# Side-chain swaps in a minibinder against Escherichia coli TraJ

Target, protein TraJ: MCALDRRERPLNSQSVNKYILNVQNIYRNSPVPVCVRNKNRKILYANGAFIELFSREDKPLSGESYIRLQVEIFLSSLELECQALGHGSAFCRRFNFHGEIYQIRMENVSFYNDESVVLWQINPFPDYPFFALNQSGSNTNTSDKLTIWNDLSPGTLVVFSFYMLGVGHATIARELGITDRASEDRIKPVKRKIKEFFEHV

Starting binder: MSKEQKEILDALQLITDQYDANFLRMVLEMLNENKAELQRKAAAAKGVDPAKYREYKSNVRGLKLVIAKAQEKLRETEEDIAELEARKRAYQQ

Folding the sequences together gives this model.
């Protein structure tokens, strides 16, 4: 019986460059924002819609600065989780960006030479049913998520901040003098709450 | 990759690196505020609650370590931005 940790999926036989050409051919003129990023957060491809979406940023007000921080933390965490679960892992999540709701799909694509990328697809999510659906969730805006962020216990804040900077749990544990398990355990509830919150928006 | 394609990707990377740098500055502000609050709590607990004092001091140490890491990442991002800005100027010639 094959071990489940091998995922049993065949490795992608394409090269990264061929994969990117295929993505380009599909999405070059698409209104759907798409990008491909490598493990080092370097953009290997982005279509015009993606460039337009992230170029829209106006000068932030103070509250808007916190909204952007929550989105950046959310997107970075989702990408790291997608990478950690391996080839074929895909997530769909909703997020608020400047008062509009989007759905992002991230997919890990791994290649036989140990290279991997994450494909991002961002779709608008119309607001009309969102208003009706969020009646019981009056605190679904990004400012409320910043509030949750600021209420973390100090130990959780330290570990989560390292994690969001791309530091692995083994290194965090060594720096803090705790076990790897303790490092992982400190952020599990935060990651779970963030995922559940964005899943139900 | 063509010169035009590289120029477009460098421009986008510059935007996202500037975004990452601003993110890191906000993270540093938040971490320093939390450190200052814990330092005040540690001072209040000193000589009153030894277990709380040790807990607060340990977390202040952790915050100092992660602040140093965030500062390192910010400097690296700022260096990347400077390189991309230099490339942008070169493309305009």
């Amino acid at each position: 019986m094959c071990a489940l940790d091998r995922r049993e999926r065949p490795l992608n036989s394409q090269s990264v460059n061929k994969y990117i050409l295929n993505v380009q051919n599909i999405y070059r003129n698409s209104p759907v924002p798409v990008c491909v990023r490598n493990k080092n957060r370097k953009i290997l491809y982005a279509n015009g819609a993606f460039i337009e979406l992230f170029s829209r940023e106006d000068k932030p007000l103070s509250g808007e600065s916190y909204i952007r921080l929550q989105v950046e933390i959310f997107l970075s965490s989702l990408e790291l989780e997608c990478q950690a679960l391996g080839h074929g892992s895909a997530f769909c999540r909703r997020f608020n960006f400047h008062g509009e709701i989007y759905q992002i799909r991230m997919e890990n694509v791994s290649f036989y030479n140990d290279e991997s990328v994450v494909l991002w697809q961002i779709n608008p999510f119309p607001d009309y049913p969102f208003f009706a659906l969020n009646q019981s969730g009056s605190n679904t805006n990004t400012s409320d998520k910043l509030t949750i962020w600021n209420d973390l216990s100090p130990g959780t804040l330290v570990v989560f901040s390292f994690y969001m900077l791309g530091v692995g749990h083994a290194t965090i544990a060594r720096e803090l003098g705790i076990t790897d398990r303790a490092s992982e355990d400190r952020i599990k509830p935060v990651k779970r709450k963030i995922k559940e919150f964005f899943e139900h928006v | 990759m063509s010169k035009e394609q590289k120029e477009i990707l460098d421009a986008l990377q510059l935007i996202t690196d500037q975004y990452d740098a601003n993110f890191l500055r906000m993270v540093l502000e938040m971490l320093n505020e939390n450190k200052a609050e814990l330092q005040r709590k540690a001072a209040a607990a000193k000589g009153v609650d030894p277990a709380k004092y040790r807990e607060y001091k340990s977390n202040v140490r952790g915050l100092k370590l992660v602040i140093a890491k965030a500062q390192e990442k910010l400097r690296e991002t700022e260096e990347d931005i400077a390189e991309l800005e230099a490339r942008k100027r070169a493309y305009q010639q």

The 93-residue binder meets a largely helical site with two helices of its own. Helix 1 runs from target Ile43, Phe50 and Ile51 past Leu69 and Ile73 to Leu157, while helix 2 covers target Val158, Phe162 and Leu165. Charged target residues, including Lys42 and Glu72, border these nonpolar surfaces.

All structures and outcomes here are computed predictions, not measurements. Each variant is compared with the parent, the best design up to that point.

## L9I/K69V

This pair is predicted to be tolerated, and the parent stays. In helix 1, Ile9 rests against target Ile43 and Ile51, where Leu9 only grazed the surface. In helix 2, Val69 keeps the lysine's contacts with target Phe162 and Leu165 but trades Val167 for Met1 and Leu4. The binder shifts without net benefit.

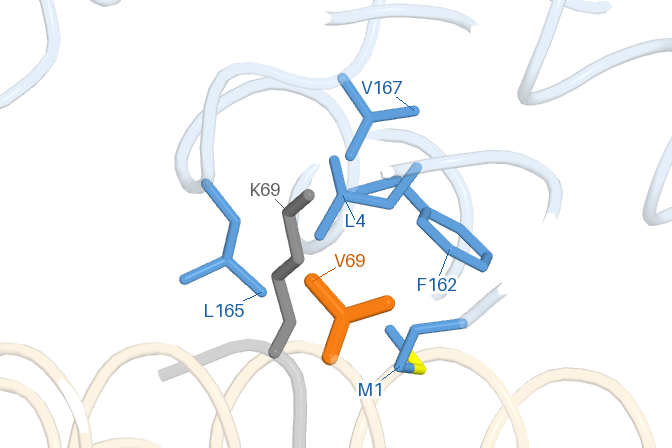
K69V beside target Met1, Leu4, Phe162, Leu165 and Val167, with the old side chain gray, the new one orange and target residues blue. Each close-up shows one of several predicted models, with close polar atoms joined by dashes; a bond that most other predictions lack is treated as absent in the text.

## V66L

The predicted effect of V66L is strongly negative. Val66 in helix 2 sits against target Ser161 and Phe162, and with leucine the binder cannot be placed reliably. Both side chains are nonpolar, so the likely problem is too little room for the longer one.

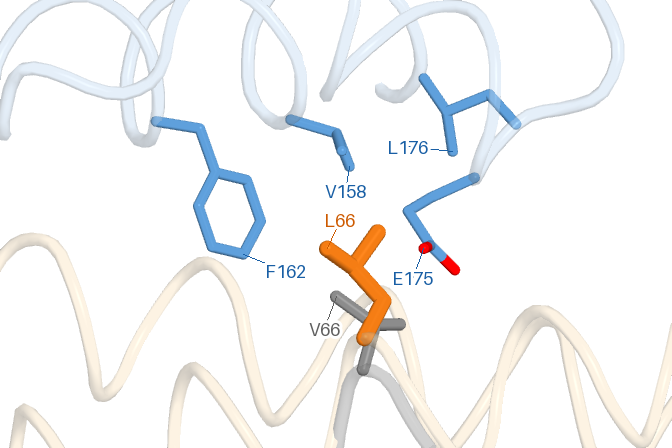
V66L with target Val158, Phe162, Glu175 and Leu176, the parent overlaid on the new pose.

## L9Q/L12V

Together these helix 1 swaps have a neutral predicted effect. Leu12 lies against target Ile43 and Phe50, whereas the smaller Val12 meets Tyr45, and the polar Gln9 reaches target Leu21. The binder moves, and its Gln13 loses a hydrogen bond to the target Ile43 backbone. New packing elsewhere may compensate.

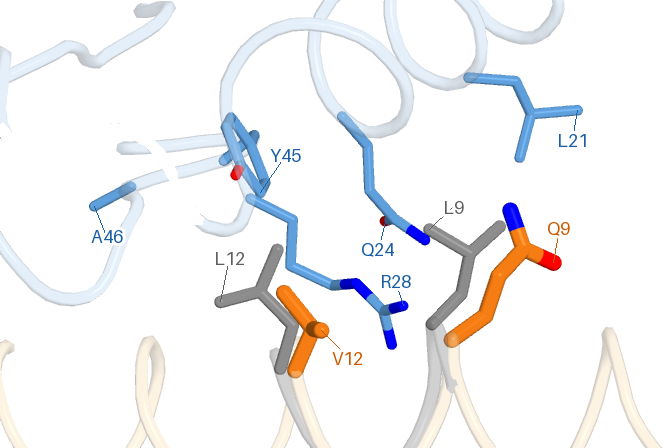
L9Q/L12V with target Leu21, Gln24, Arg28, Tyr45 and Ala46, the parent overlaid on the new pose.

## M26Y/G62Y

This variant is predicted to be severely damaging. In the parent, Met26 of helix 1 touches target Leu69, and Gly62 of helix 2 just brushes target Val158, Phe162 and Leu176. The variant has no dependable pose. An aromatic ring in place of glycine could crowd the interface, but either tyrosine may be responsible.

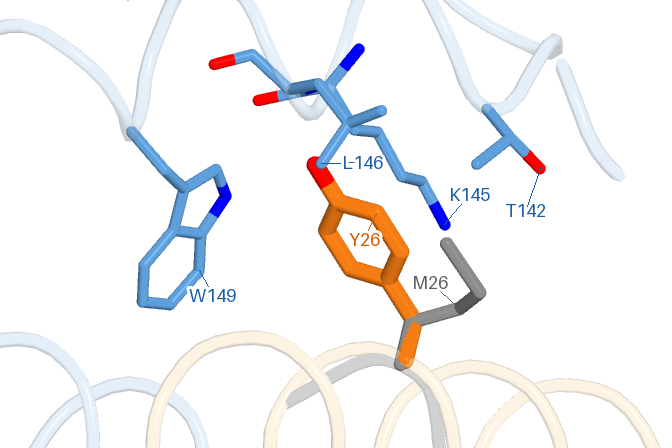
M26Y with target Thr142, Lys145, Leu146 and Trp149, the parent superposed on the new pose.

## Y19N

Y19N is predicted to be tolerated, with no gain. Tyr19 in helix 1 lies along target Arg68 and Glu72, while the smaller asparagine touches Leu69. The binder shifts and gains contacts near its N terminus, which may offset the missing ring.

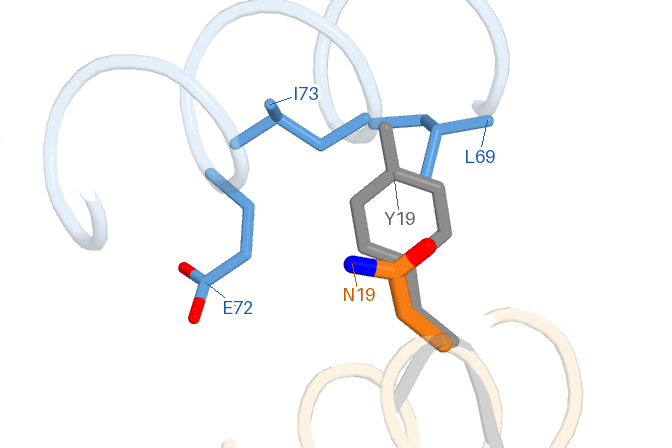
Y19N with target Leu69, Glu72 and Ile73, the parent superposed on the new pose.

## N34R/K69T

The predicted effect of this pair is neutral. Arg34 in helix 1 retains the asparagine's contact with target Leu157 and adds a hydrogen bond to the Leu152 backbone. Thr69 holds target Phe162 and Leu165 but gives up Val167. As the pose changes, binder Leu12 leaves target Ile43 and Phe50, possibly cancelling any benefit.

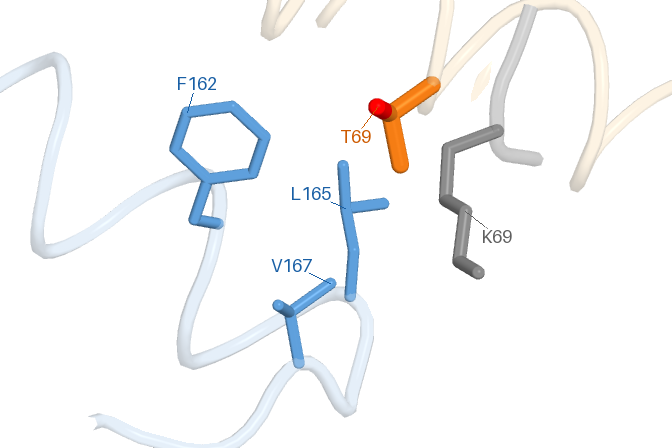
K69T with target Phe162, Leu165 and Val167.

## M30I/K69T

These swaps are predicted to be tolerated, and the starting design remains the parent. In helix 1, the branched Ile30 contacts target Leu146, whereas Met30 meets Leu157. Thr69 again sits on target Phe162 and Leu165, and the shifted binder exchanges some contacts for others.

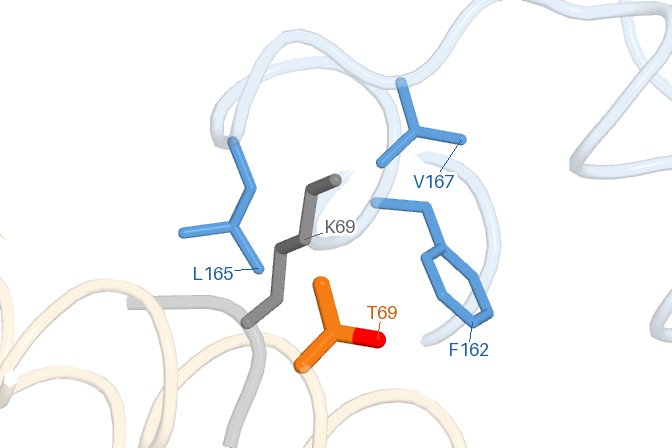
K69T beside target Phe162, Leu165 and Val167.

## V27L/K69T

The predicted effect is positive, and V27L/K69T becomes the parent. Val27 in helix 1 has no consistent partner, but the longer leucine reaches target Trp149 and Leu165, plausibly filling a nonpolar gap. Thr69 makes the same contacts as in the two neutral pairs. Neither swap is tested alone, so the gain belongs to the combination.

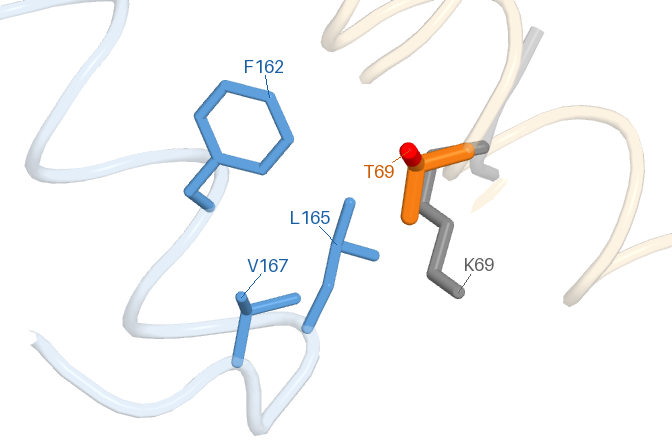
K69T shown with target Phe162, Leu165 and Val167.

## N34V

Valine at position 34 is predicted to be tolerated and is not carried forward. Like asparagine, it leans on target Leu157, although binder Leu27 loses target Trp149 and other contacts form. Asparagine, arginine and valine all reach target Leu157, suggesting that this contact asks for no particular chemistry.

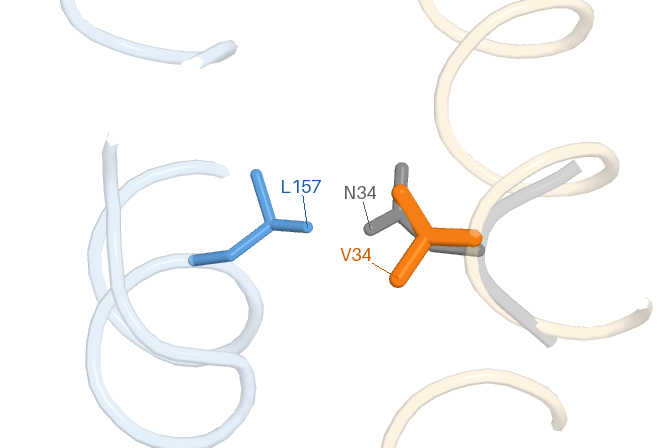
N34V beside target Leu157.

## F23Y/M30L

This helix 1 pair is predicted to be advantageous, and both swaps pass into the parent. Phe23 contacts target Ile73 and Trp149, while Tyr23 keeps Trp149 and lies against Leu80 and Leu146. Leu30 preserves the contact that Met30 has with target Trp149 in the outgoing parent. The tyrosine shows no hydrogen bond to the target, so a better nonpolar fit is a reasonable explanation, though the two contributions cannot be separated.

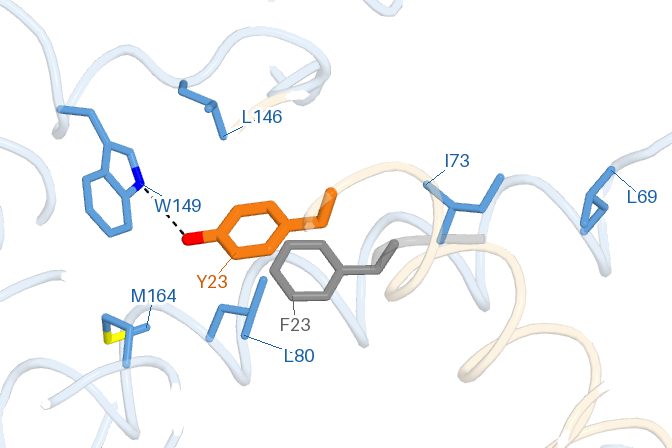
F23Y among target Leu69, Ile73, Leu80, Leu146, Trp149 and Met164.

## Y23D

For Y23D, the predicted effect is sharply negative. The ring's packing against target Leu80, Leu146 and Trp149 disappears, and the aspartate forms a salt bridge with target Arg68 in a displaced pose. Binder Gln5 and Ile8 also leave target Ile51. A short, charged side chain probably cannot occupy this hydrophobic patch, and the ion pair does not make up the loss.

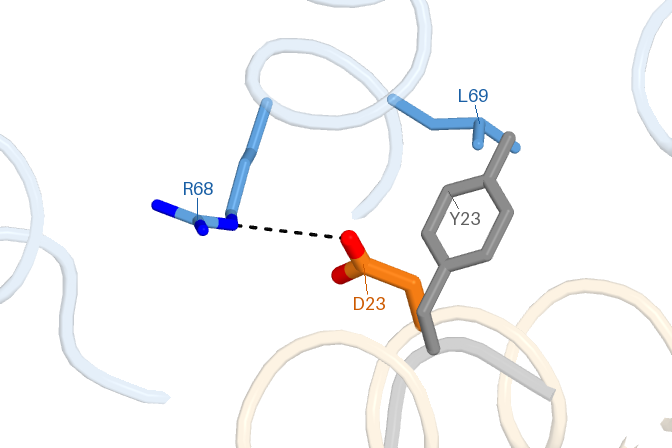
Y23D with target Arg68 and Leu69, the parent overlaid on the new pose.

## Q5E/L38Q

These swaps, at opposite ends of helix 1, have a neutral predicted effect. Glu5 loses the glutamine's packing against target Ile51 and only skims Arg28. Gln38 covers target Pro154 as leucine does. Both positions appear peripheral enough to accept more polar side chains.

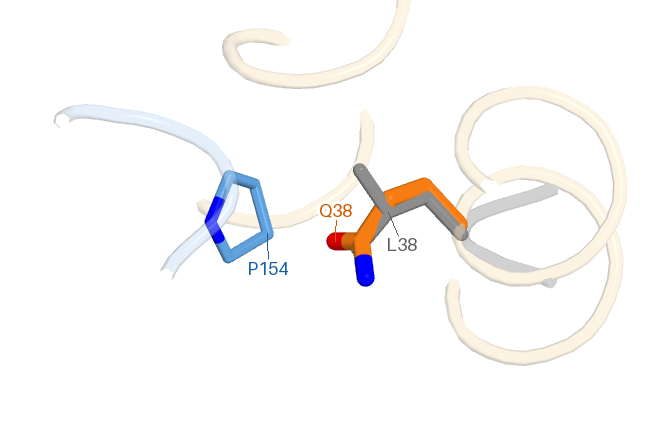
L38Q with target Pro154, the parent superposed on the new pose.

## S2T/D17N

S2T/D17N is predicted to be tolerated, leaving the parent unchanged. Binder position 2 lies in a loop and makes no lasting contact with either side chain. In helix 1, the uncharged Asn17 loses the aspartate's salt bridge to target Lys42, which suggests that this bridge is dispensable.

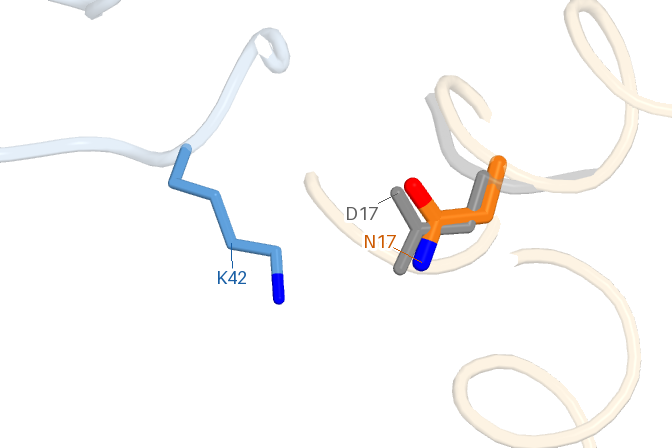
D17N beside target Lys42.

## D20E/L65R

The predicted effect of this combination is negative. Glu20 in helix 1 keeps the salt bridge to target Arg41 but loses the aspartate's packing there. In helix 2, Leu65 covers target Phe162, whereas Arg65 makes a salt bridge and a backbone hydrogen bond with target Glu175. Such polar contacts compete with water and may not repay the lost packing, though either swap could cause the decline.

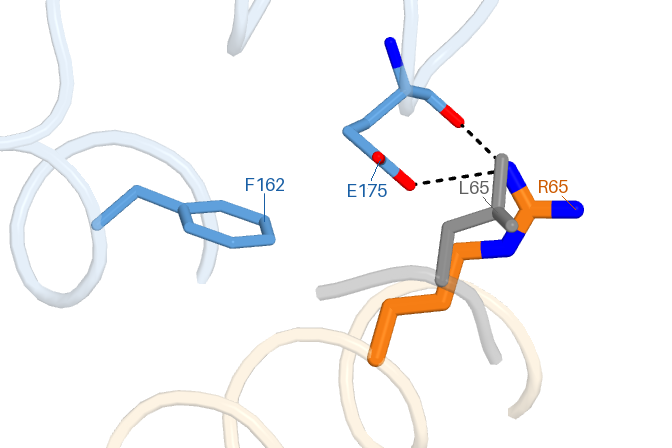
L65R with target Phe162 and Glu175.

## L31H

Histidine at position 31 is predicted to be highly damaging. Leu31 in helix 1 nestles against target Leu157 and Ser161, and its replacement leaves the binder's placement uncertain. A rigid, polar ring presumably fits poorly where an aliphatic side chain is closely packed.

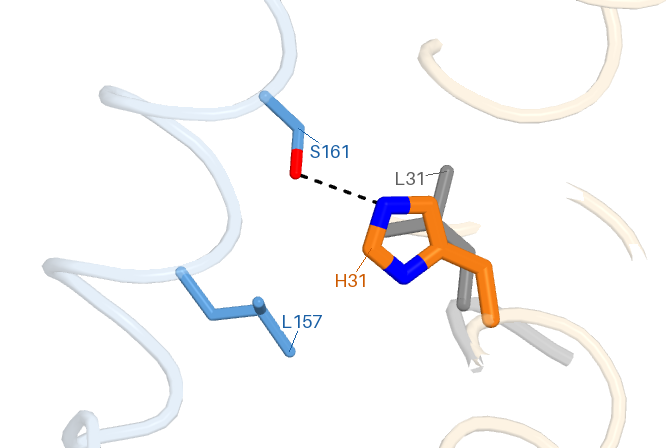
L31H with target Leu157 and Ser161.

## L12H

L12H is predicted to be advantageous and joins the parent. Leu12, in helix 1, contacts target Phe50 and Phe54. His12 keeps Phe50, adds packing against target Ile43, Glu72 and Trp120, and hydrogen bonds to target Arg37 and Glu72. Imidazole can both donate and accept hydrogen bonds while offering a flat face, which probably suits this mixed aromatic and charged pocket.

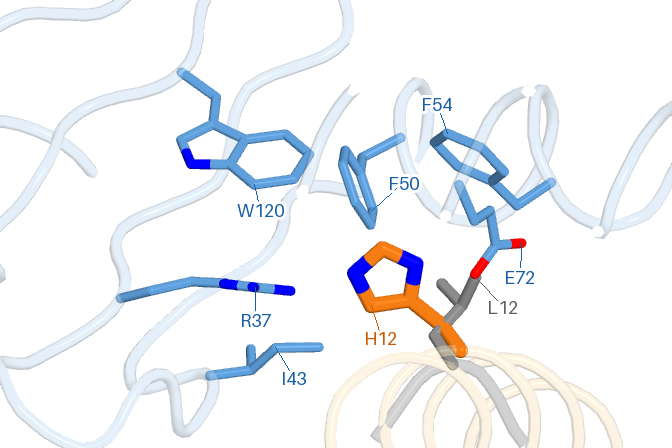
L12H among target Arg37, Ile43, Phe50, Phe54, Glu72 and Trp120.

## I8S/Y19S

The two helix 1 serines have a strongly negative predicted effect. In the parent, Ile8 covers target Ile51, Phe54 and Ser55, and Tyr19 covers target Ile73, Ser76, Ser77 and Leu80. The serines scarcely reach the target, and the binder moves. Lost packing is the likely cause, but Y19N is tolerated in the starting design, so the penalty may reflect Ile8, the tyrosine's different contacts in this parent, or both.

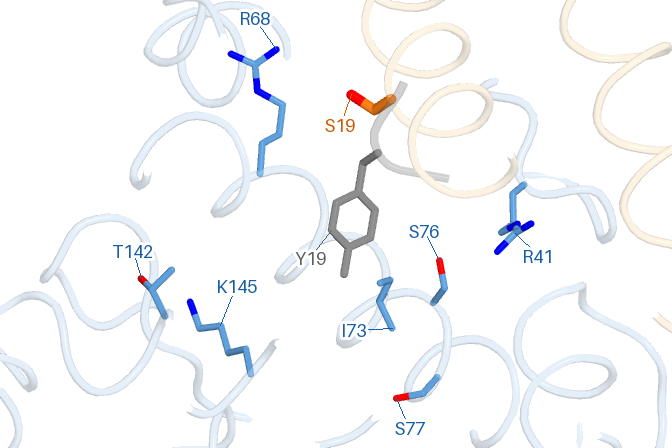
Y19S with target Arg41, Arg68, Ile73, Ser76, Ser77, Thr142 and Lys145.

## L12H/F23Y/V27L/M30L/K69T

The best design carries these five swaps. Their combined predicted effect relative to the start is strongly positive, and the interface is modelled with confidence.

Final binder: MSKEQKEILDAHQLITDQYDANYLRMLLELLNENKAELQRKAAAAKGVDPAKYREYKSNVRGLKLVIATAQEKLRETEEDIAELEARKRAYQQ

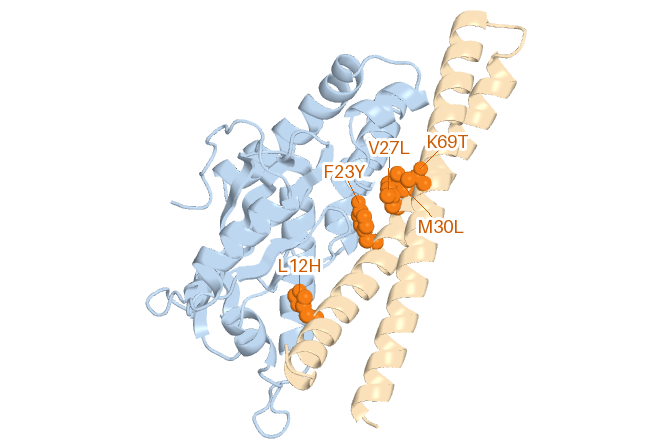
The final complex, with the target pale blue, the binder pale orange and side chains that differ from the start as orange spheres.

## What the predictions favor against TraJ

The predictions favor a hydrophobic center on binder helix 1, with an aromatic ring at 23 and leucines at 27 and 30 gathered around target Trp149, and Leu31 against target Leu157. On helix 2, they favor a compact valine at 66 and probably a nonpolar residue at 65, both against target Phe162. Binder Thr69 suffices beside target Leu165.

Polarity is favored where hydrogen bonds come with packing, as for binder His12 between target Arg37 and Glu72. Bulky side chains at binder positions 8 and 19 are best retained, while positions 2, 5, 9, 17, 34 and 38 appear more permissive.

The swaps to avoid are aspartate at 23, histidine at 31 and leucine at 66, along with the pairs M26Y/G62Y, I8S/Y19S and, less severely, D20E/L65R. In these models, a new salt bridge is a poor exchange for established nonpolar packing.